User: A threonine on one helix of the tail terminator sits among all three binding loops of this nanobody. What does the surface around it want from a binder?

The target: MTVVYGSTGFRIRLLTAIGQYLGTAQVGRWMTSGTYLSTDTAITIDVLPATPDKGIAMTLYPVSDSLGTDTVIGLQLRIRGKANDRISDKDIVDRAFDALHGVNGITLDGIPIVLIEHKSGAALGPDGNNRLEHTANYYITLTRTGPNRDD

The starting nanobody, numbered sequentially: EVQLQASGGGLVQAGGSLRLSCAASGRTDNLGYMAWFRQAPGKEREFVTAIFWPVGITSYTDSVKGRFTISRDNAKNTVYLEMNSLKPEDTAVYYCATIGIGGDYDPKDPENYAYWGQGTQVTVSS

Predicted complex (target, then binder):
């Protein structure tokens, strides 16, 4: 499967930067081109692909956006493990937690990240192919500049 | 662009301890992995340990696990390598290296590292 993402605005820029970060941290594989291997954990935007079995789909949602310098954006990971397996889904959840919880003082693609914190999660049970799924929610406190913001 | 300054090497008896330091300067807001590699005379440069800077996840080659500890000081942009129970086979030039966030790469492969410090010699006498 080949996955290609373009960058047009802040949300896609942030999602792409998080995908690259998770790839560097070896939580999964972030690809801009090419095909995921069956053994990969595919990091994607919005949608878990049909294959490979293991995946992390990322979505953003608003939490708090004051006109000051700091914004809180929710990041939901939808995590899926291998078919007929009760371990790989939890391993992915744990790797994501280890890479994201407590991040502070770094810049991702020019976006200063103040803090990333785990906030919630849920086991969702199996999908139609007996692959266990989870959600994991993180709050990202960051600095965002724009025409109507203090810089 | 990152500059790395490694220090702390020296001569020590087997069973002894040393602490190496590697200070990063320049563009340090995108640090991914910081790692120690070593090279003994006539041998290839080999992976010793790495730390994933943003959250402090560590990894070690098997031969040093339990004896060496990597740590970081975020305020000083510095990593340390505490080397205990040193053996003559630990004798080598130790190099620190770093690569930024942005790639899906193996942190144990020296070919993936963009920036390298000058080596510091560690000699362990029997």
């Amino acid at each position: 499967m080949t996955v290609v993402y373009g960058s047009t605005g802040f949300r896609i820029r942030l999602l792409t930067a998080i995908g690259q970060y998770l790839g560097t941290a070896q939580v999964g594989r972030w690809m801009t081109s090419g095909t995921y291997l069956s053994t990969d954990t595919a990091i994607t935007i919005d949608v878990l692909p049909a294959t490979p079995d293991k995946g992390i789909a990322m979505t953003l949602y608003p939490v708090s956006d004051s006109l000051g310098t700091d914004t809180v954006i929710g990041l939901q990971l939808r995590i899926r493990g291998k078919a007929n397996d009760r371990i790989s889904d939890k391993d992915i959840v744990d790797r994501a937690f280890d890479a994201l919880h407590g991040v502070n003082g770094i810049t991702l693609d020019g976006i200063p990240i103040v803090l990333i914190e785990h906030k919630s999660g849920a086991a969702l049970g199996p999908d139609g192919n007996n692959r266990l799924e989870h959600t994991a929610n993180y709050y990202i406190t960051l600095t965002r500049t724009g025409p109507n913001r203090d810089d | 662009e990152v500059q790395l300054q490694a220090s702390g090497g020296g001569l020590v008896q087997a069973g002894g301890s040393l602490r190496l330091s590697c200070a990063a300067s320049g563009r340090t807001d995108n640090l991914g992995y910081m790692a120690w590699f070593r090279q003994a005379p006539g041998k290839e440069r080999e992976f010793v340990t790495a730390i994933f800077w943003p959250v402090g996840i560590t990894s070690y080659t098997d031969s040093v696990k339990g004896r060496f500890t990597i740590s970081r000081d975020n305020a000083k942009n510095t990593v340390y390598l505490e080397m205990n129970s040193l053996k003559p086979e630990d004798t080598a030039v130790y190099y620190c290296a770093t690569i930024g966030i942005g790639g899906d790469y193996d942190p144990k492969d020296p070919e993936n590292y963009a920036y390298w410090g000058q080596g510091t010699q560690v000699t362990v006498s029997s």

Advisor: That is the target's Thr24, with Tyr21 on the same helix, Gln26 on the following loop and Ile106 to Leu108 on a strand. Every structure and effect here comes from comparing computed models, with nothing measured. Each round starts from the working design, the best so far.

User: The binder's Ile57, in CDR2, rests against target Asp98. What does I57V do?

Advisor: Predicted binding is far weaker. The shorter valine only grazes Asp98, though that small change hardly explains so large a drop.

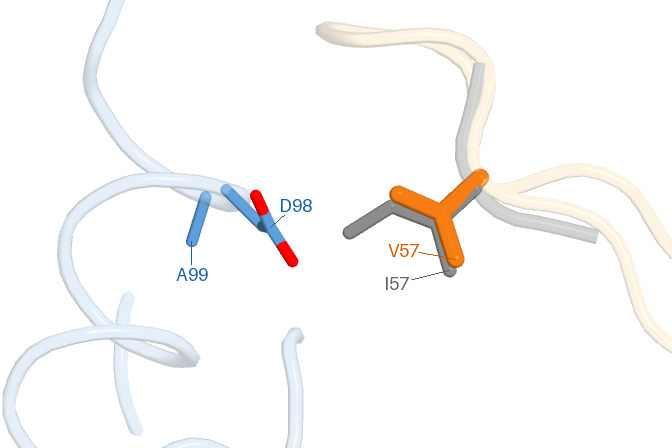
I57V beside target Asp98 and Ala99, with the old side chain gray, the new one orange and target residues blue. The close-ups each come from a single predicted structure, whose polar contacts are dashed; the discussion ignores those that don't recur across predictions.

User: Phe52, also in CDR2, lies against the target's Tyr21, Thr24 and Ala25. What about F52Y?

Advisor: It ranks far worse, with no reliable placement on the target. This snug spot may have little tolerance for an added hydroxyl.

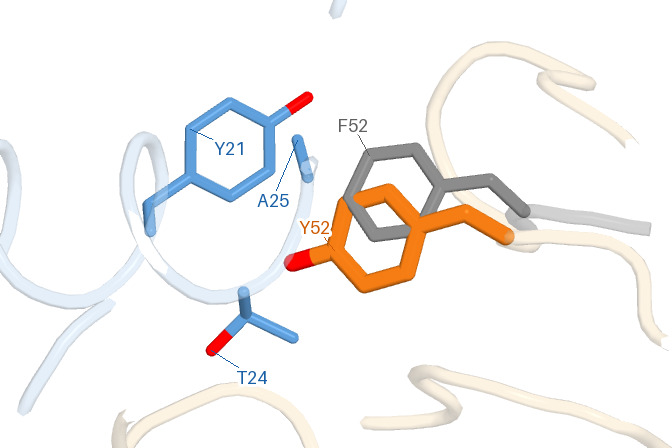
F52Y with target Tyr21, Thr24 and Ala25.

User: In CDR3, Ile101 contacts target Tyr21 and Leu108. How does I101Y fare?

Advisor: Computed binding goes down sharply, and the pose becomes uncertain. A long aromatic side chain probably fits this hydrophobic patch poorly.

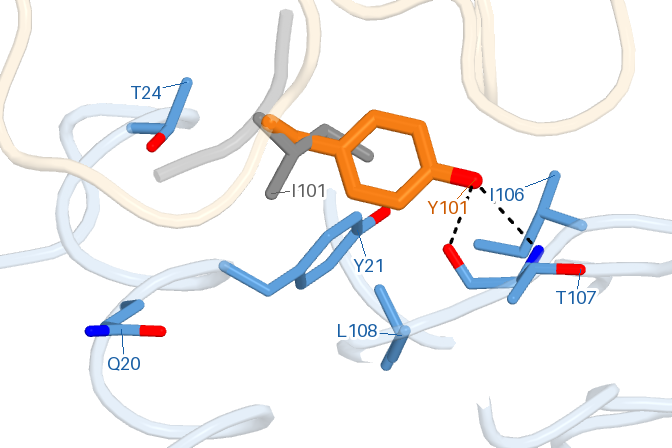
I101Y near target Tyr21, Ile106 and Leu108.

User: The backbone of the binder's Gly103 hydrogen-bonds to target Thr24, including its backbone. And G103W?

Advisor: That is predicted to impair binding. Trp103 keeps a bond to Thr24 but loses the backbone-to-backbone one. Binder Tyr105 gains a backbone bond to target Gln26, while binder Tyr33 loses its bond there. The loop may need glycine's flexibility to lie close.

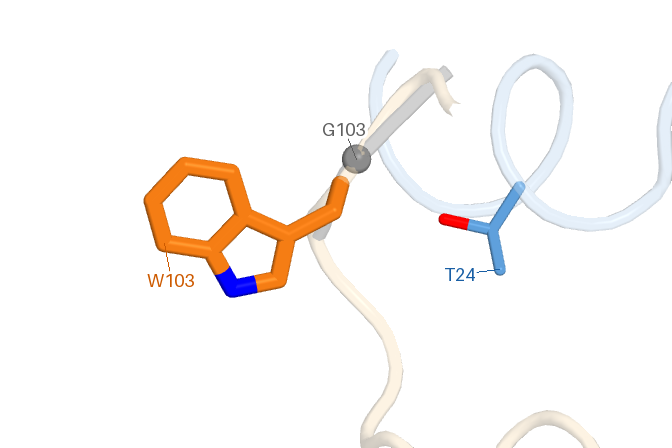
G103W beside target Thr24.

User: Its neighbor Gly102 also bonds to Thr24 through its backbone. What happens with G102S?

Advisor: Predicted binding is weaker. Serine loses that bond and only brushes target Gln20 and Thr24, suggesting that even a small side chain disturbs the loop's approach.

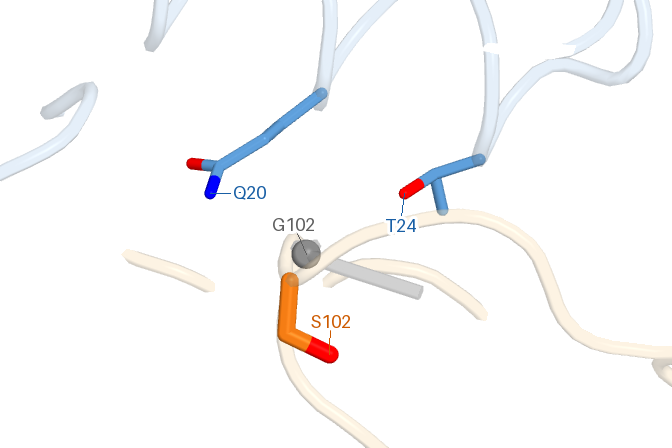
G102S with target Gln20 and Thr24.

User: Pro54 in CDR2 meets target Tyr21 and Ile106, while Ile101 meets Tyr21 and Leu108. What of P54T/I101T?

Advisor: The pair ranks far worse and yields no dependable pose. Both substitutions bring polarity to hydrophobic contacts, a plausible cost, but their effects cannot be separated.

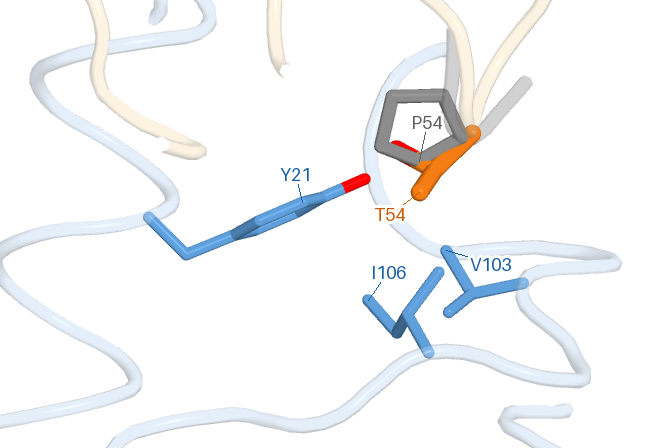
P54T, laid onto the working design's pose, near target Tyr21, Val103 and Ile106.

User: Back at Gly102, with its backbone bond to Thr24, what does G102L give?

Advisor: The nanobody is predicted to bind much more weakly, and its position is unresolved. Leucine likely crowds the helix more than serine does.

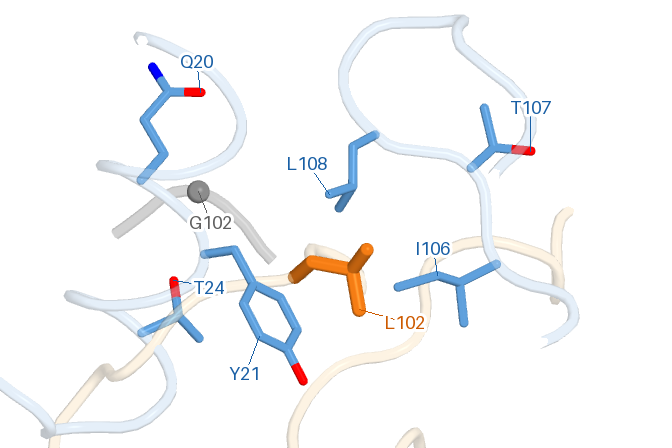
G102L, laid onto the working design's pose, near target Gln20, Tyr21 and Thr24.

User: And P54W/I101T, at the two binder residues flanking target Tyr21?

Advisor: Computed binding goes far down, with no trustworthy pose. Tryptophan may be too large, but both Pro54 variants include I101T, which could account for either result.

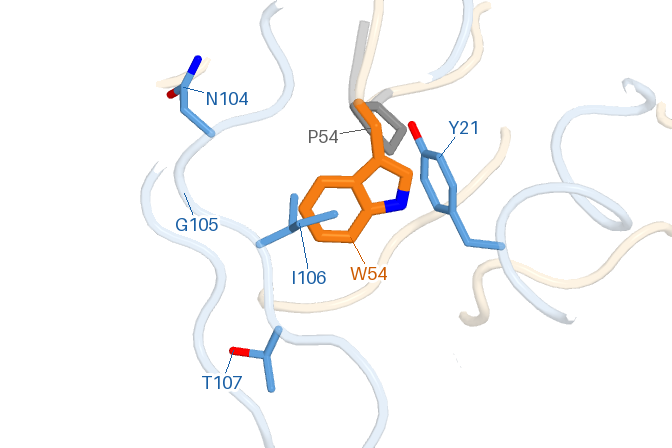
P54W, laid onto the working design's pose, near target Tyr21, Ile106 and Thr107.

User: Asn112 in CDR3 has no lasting contact with the target. Does N112E matter?

Advisor: It is predicted to improve binding, and joins the working design. Glu112 makes no steady contact either, so the contacts leave the gain unexplained.

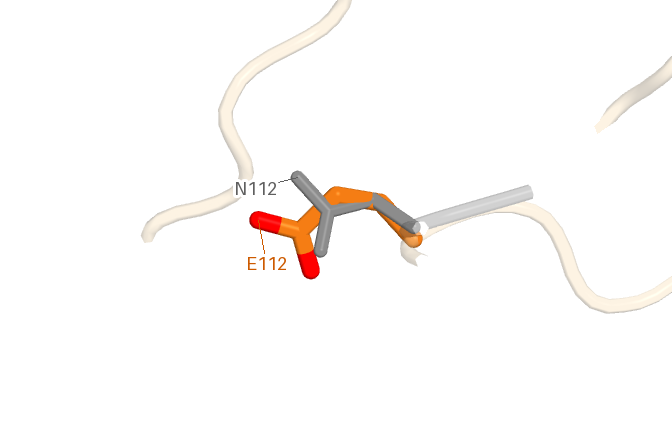
N112E, with no target residue close enough to draw.

User: Tyr33 in CDR1 leans on target Thr24 and hydrogen-bonds to its backbone and to Gln26. What about Y33F?

Advisor: Predicted binding is much weaker. Phenylalanine lies against Thr24 and Gln26 but makes neither bond, so the hydroxyl probably matters. A new salt bridge from binder Asp104 to target Arg29 does not compensate.

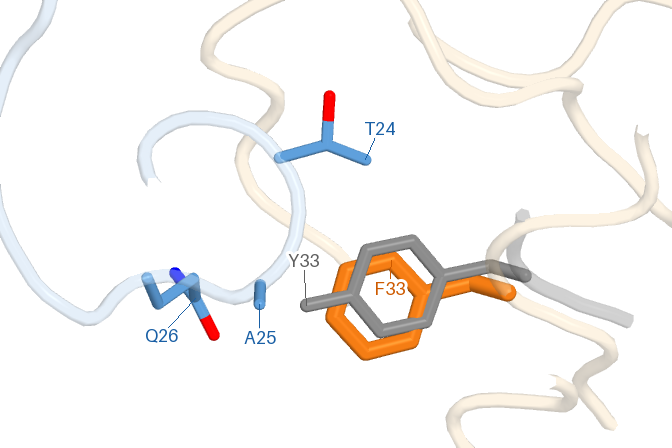
Y33F with target Thr24, Ala25 and Gln26.

User: Phe52 covers target Tyr21, Thr24 and Ala25, and Ile57 touches Asp98. How does F52I/I57D do?

Advisor: It ranks far worse, without a settled pose. Losing the ring and placing an acid beside Asp98 could each contribute.

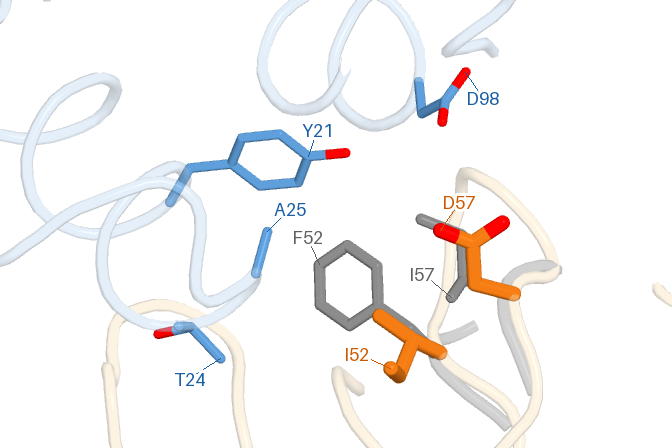
F52I/I57D, laid onto the working design's pose, near target Tyr21, Thr24, Ala25 and Asp98.

User: Y33R/I101S replaces the tyrosine bonded to Thr24 and the isoleucine against Tyr21 and Leu108. What follows?

Advisor: Computed binding goes down steeply, and no clear pose emerges. Arginine may not reproduce tyrosine's bonding geometry, and serine offers little hydrophobic surface. Either could be responsible.

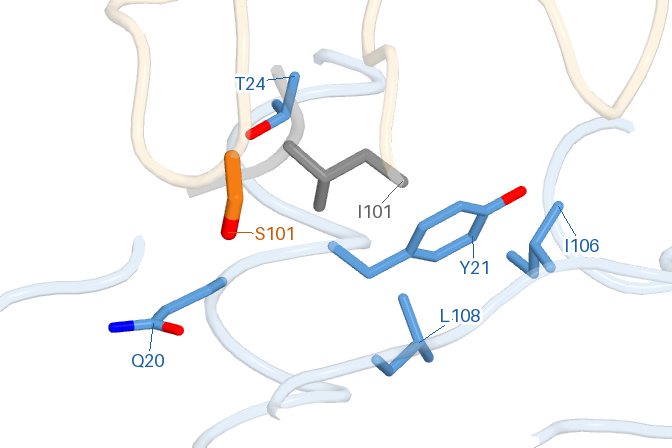
I101S, laid onto the working design's pose, near target Tyr21, Ile106 and Leu108.

User: What about G102Y, again at that backbone bond to Thr24?

Advisor: It is predicted to impair binding severely, leaving the placement uncertain. Together with serine and leucine, this suggests there is little room for any side chain.

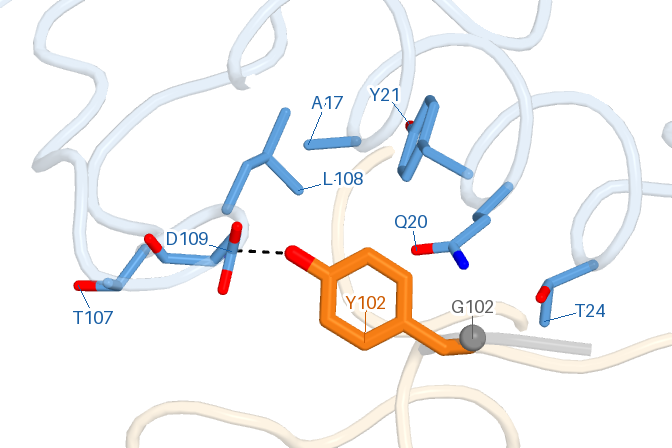
G102Y near target Gln20, Tyr21, Thr24 and Leu108.

User: Further along CDR3, Tyr105 rests on target Thr24 and Pro107 on Gln26. What does Y105I/P107Y do?

Advisor: This variant is predicted to bind more tightly, and both substitutions carry forward. The two contacts persist, and Ile105 adds a backbone bond to Gln26. Binder Gly103 gains a backbone-to-backbone bond with target Gln20, and binder Asp104 a salt bridge with target Arg29. The loop seems to seat more closely, though neither substitution can be credited alone.

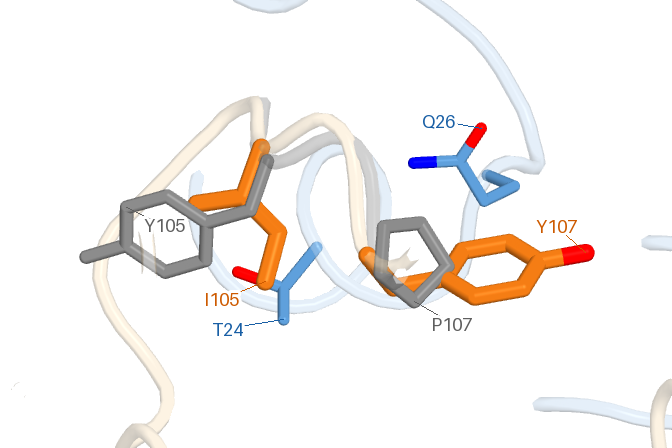
Y105I/P107Y with target Thr24 and Gln26.

User: Asp104 now lies against Arg29, pairs with its charge and bonds to the backbone of target Trp30. Ile57 still touches Asp98. What about I57K/D104N?

Advisor: The pair ranks better and enters the working design. Asn104 gives up the salt bridge but keeps the Arg29 contact and the bond to Trp30, and now nestles against Trp30 too. Lys57 only skims Asp98, much as valine does, so close contact there seems dispensable. The added Trp30 contact or a positive charge near Asp98 might help, but neither is isolated.

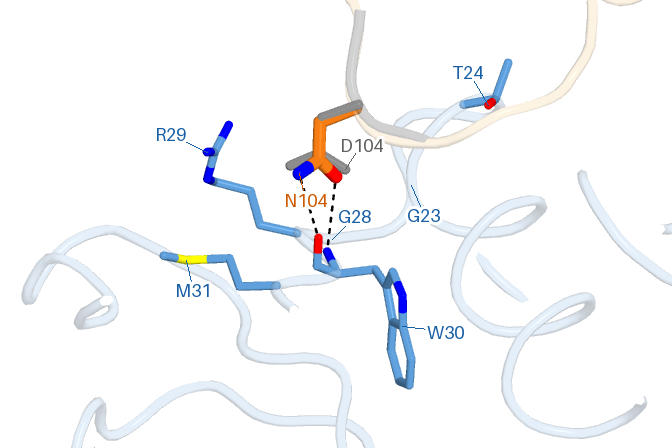
D104N near target Gly28, Arg29, Trp30 and Met31.

User: The binder's Asp29, in CDR1, touches target Thr107 and bonds to it backbone to backbone. Ile101 still meets Tyr21 and Leu108. And D29T/I101L?

Advisor: Predicted binding is weaker. Thr29 loses the bond and scarcely reaches Thr107, while Leu101 keeps Tyr21 but trades Leu108 for Thr24. Both loosen the hold on the target's strand, which may explain the decline.

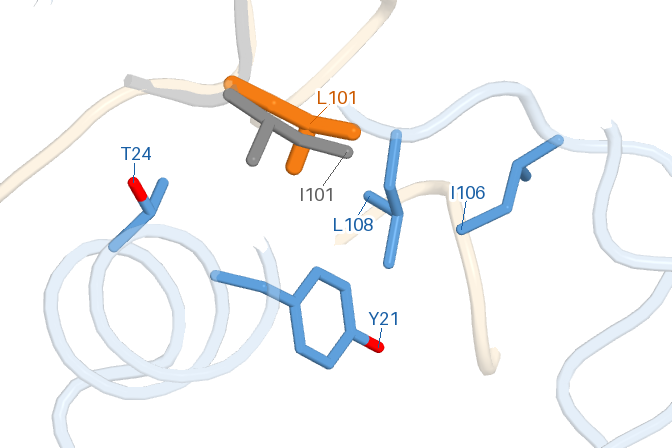
I101L near target Tyr21, Thr24, Ile106 and Leu108.

User: Which design comes out best, and what does this target want?

Advisor: The one carrying I57K/D104N/Y105I/P107Y/N112E ranks far better than the start, with a confidently modelled interface.

Its sequence: EVQLQASGGGLVQAGGSLRLSCAASGRTDNLGYMAWFRQAPGKEREFVTAIFWPVGKTSYTDSVKGRFTISRDNAKNTVYLEMNSLKPEDTAVYYCATIGIGGNIDYKDPEEYAYWGQGTQVTVSS

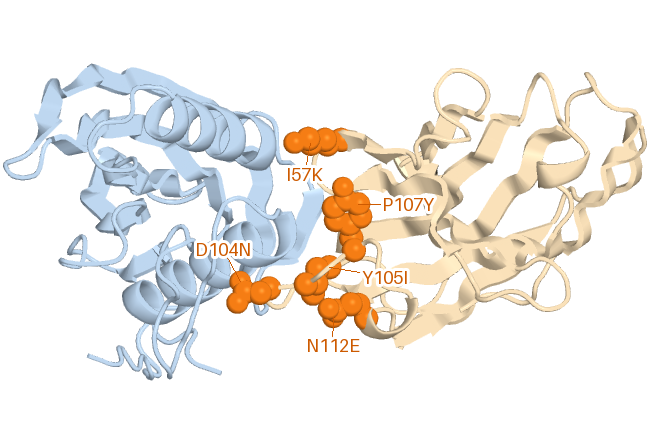
The final complex, with the target pale blue, the binder pale orange and side chains that differ from the start as orange spheres.

The predictions favor keeping the nanobody's core around target Tyr21 and Thr24. That means an unadorned aromatic ring at Phe52, a branched hydrophobic side chain at Ile101, and a hydroxyl at Tyr33 to bond with the helix backbone. Gly102 and Gly103 let the binder's own backbone bond to that helix. Pro54 and Asp29 reach the target's strand and are worth retaining, though neither is tested alone.

The room for change lies toward the edges. Ile105 with Tyr107 suits the target's Thr24 and Gln26, and Asn104, accompanied by Lys57, offers a neutral polar side chain to its Arg29 and Trp30. Glu112 is favored without direct contact. The predictions argue against side chains at binder positions 102 and 103, valine at 57, and bulky or polar replacements in the hydrophobic cluster around target Tyr21.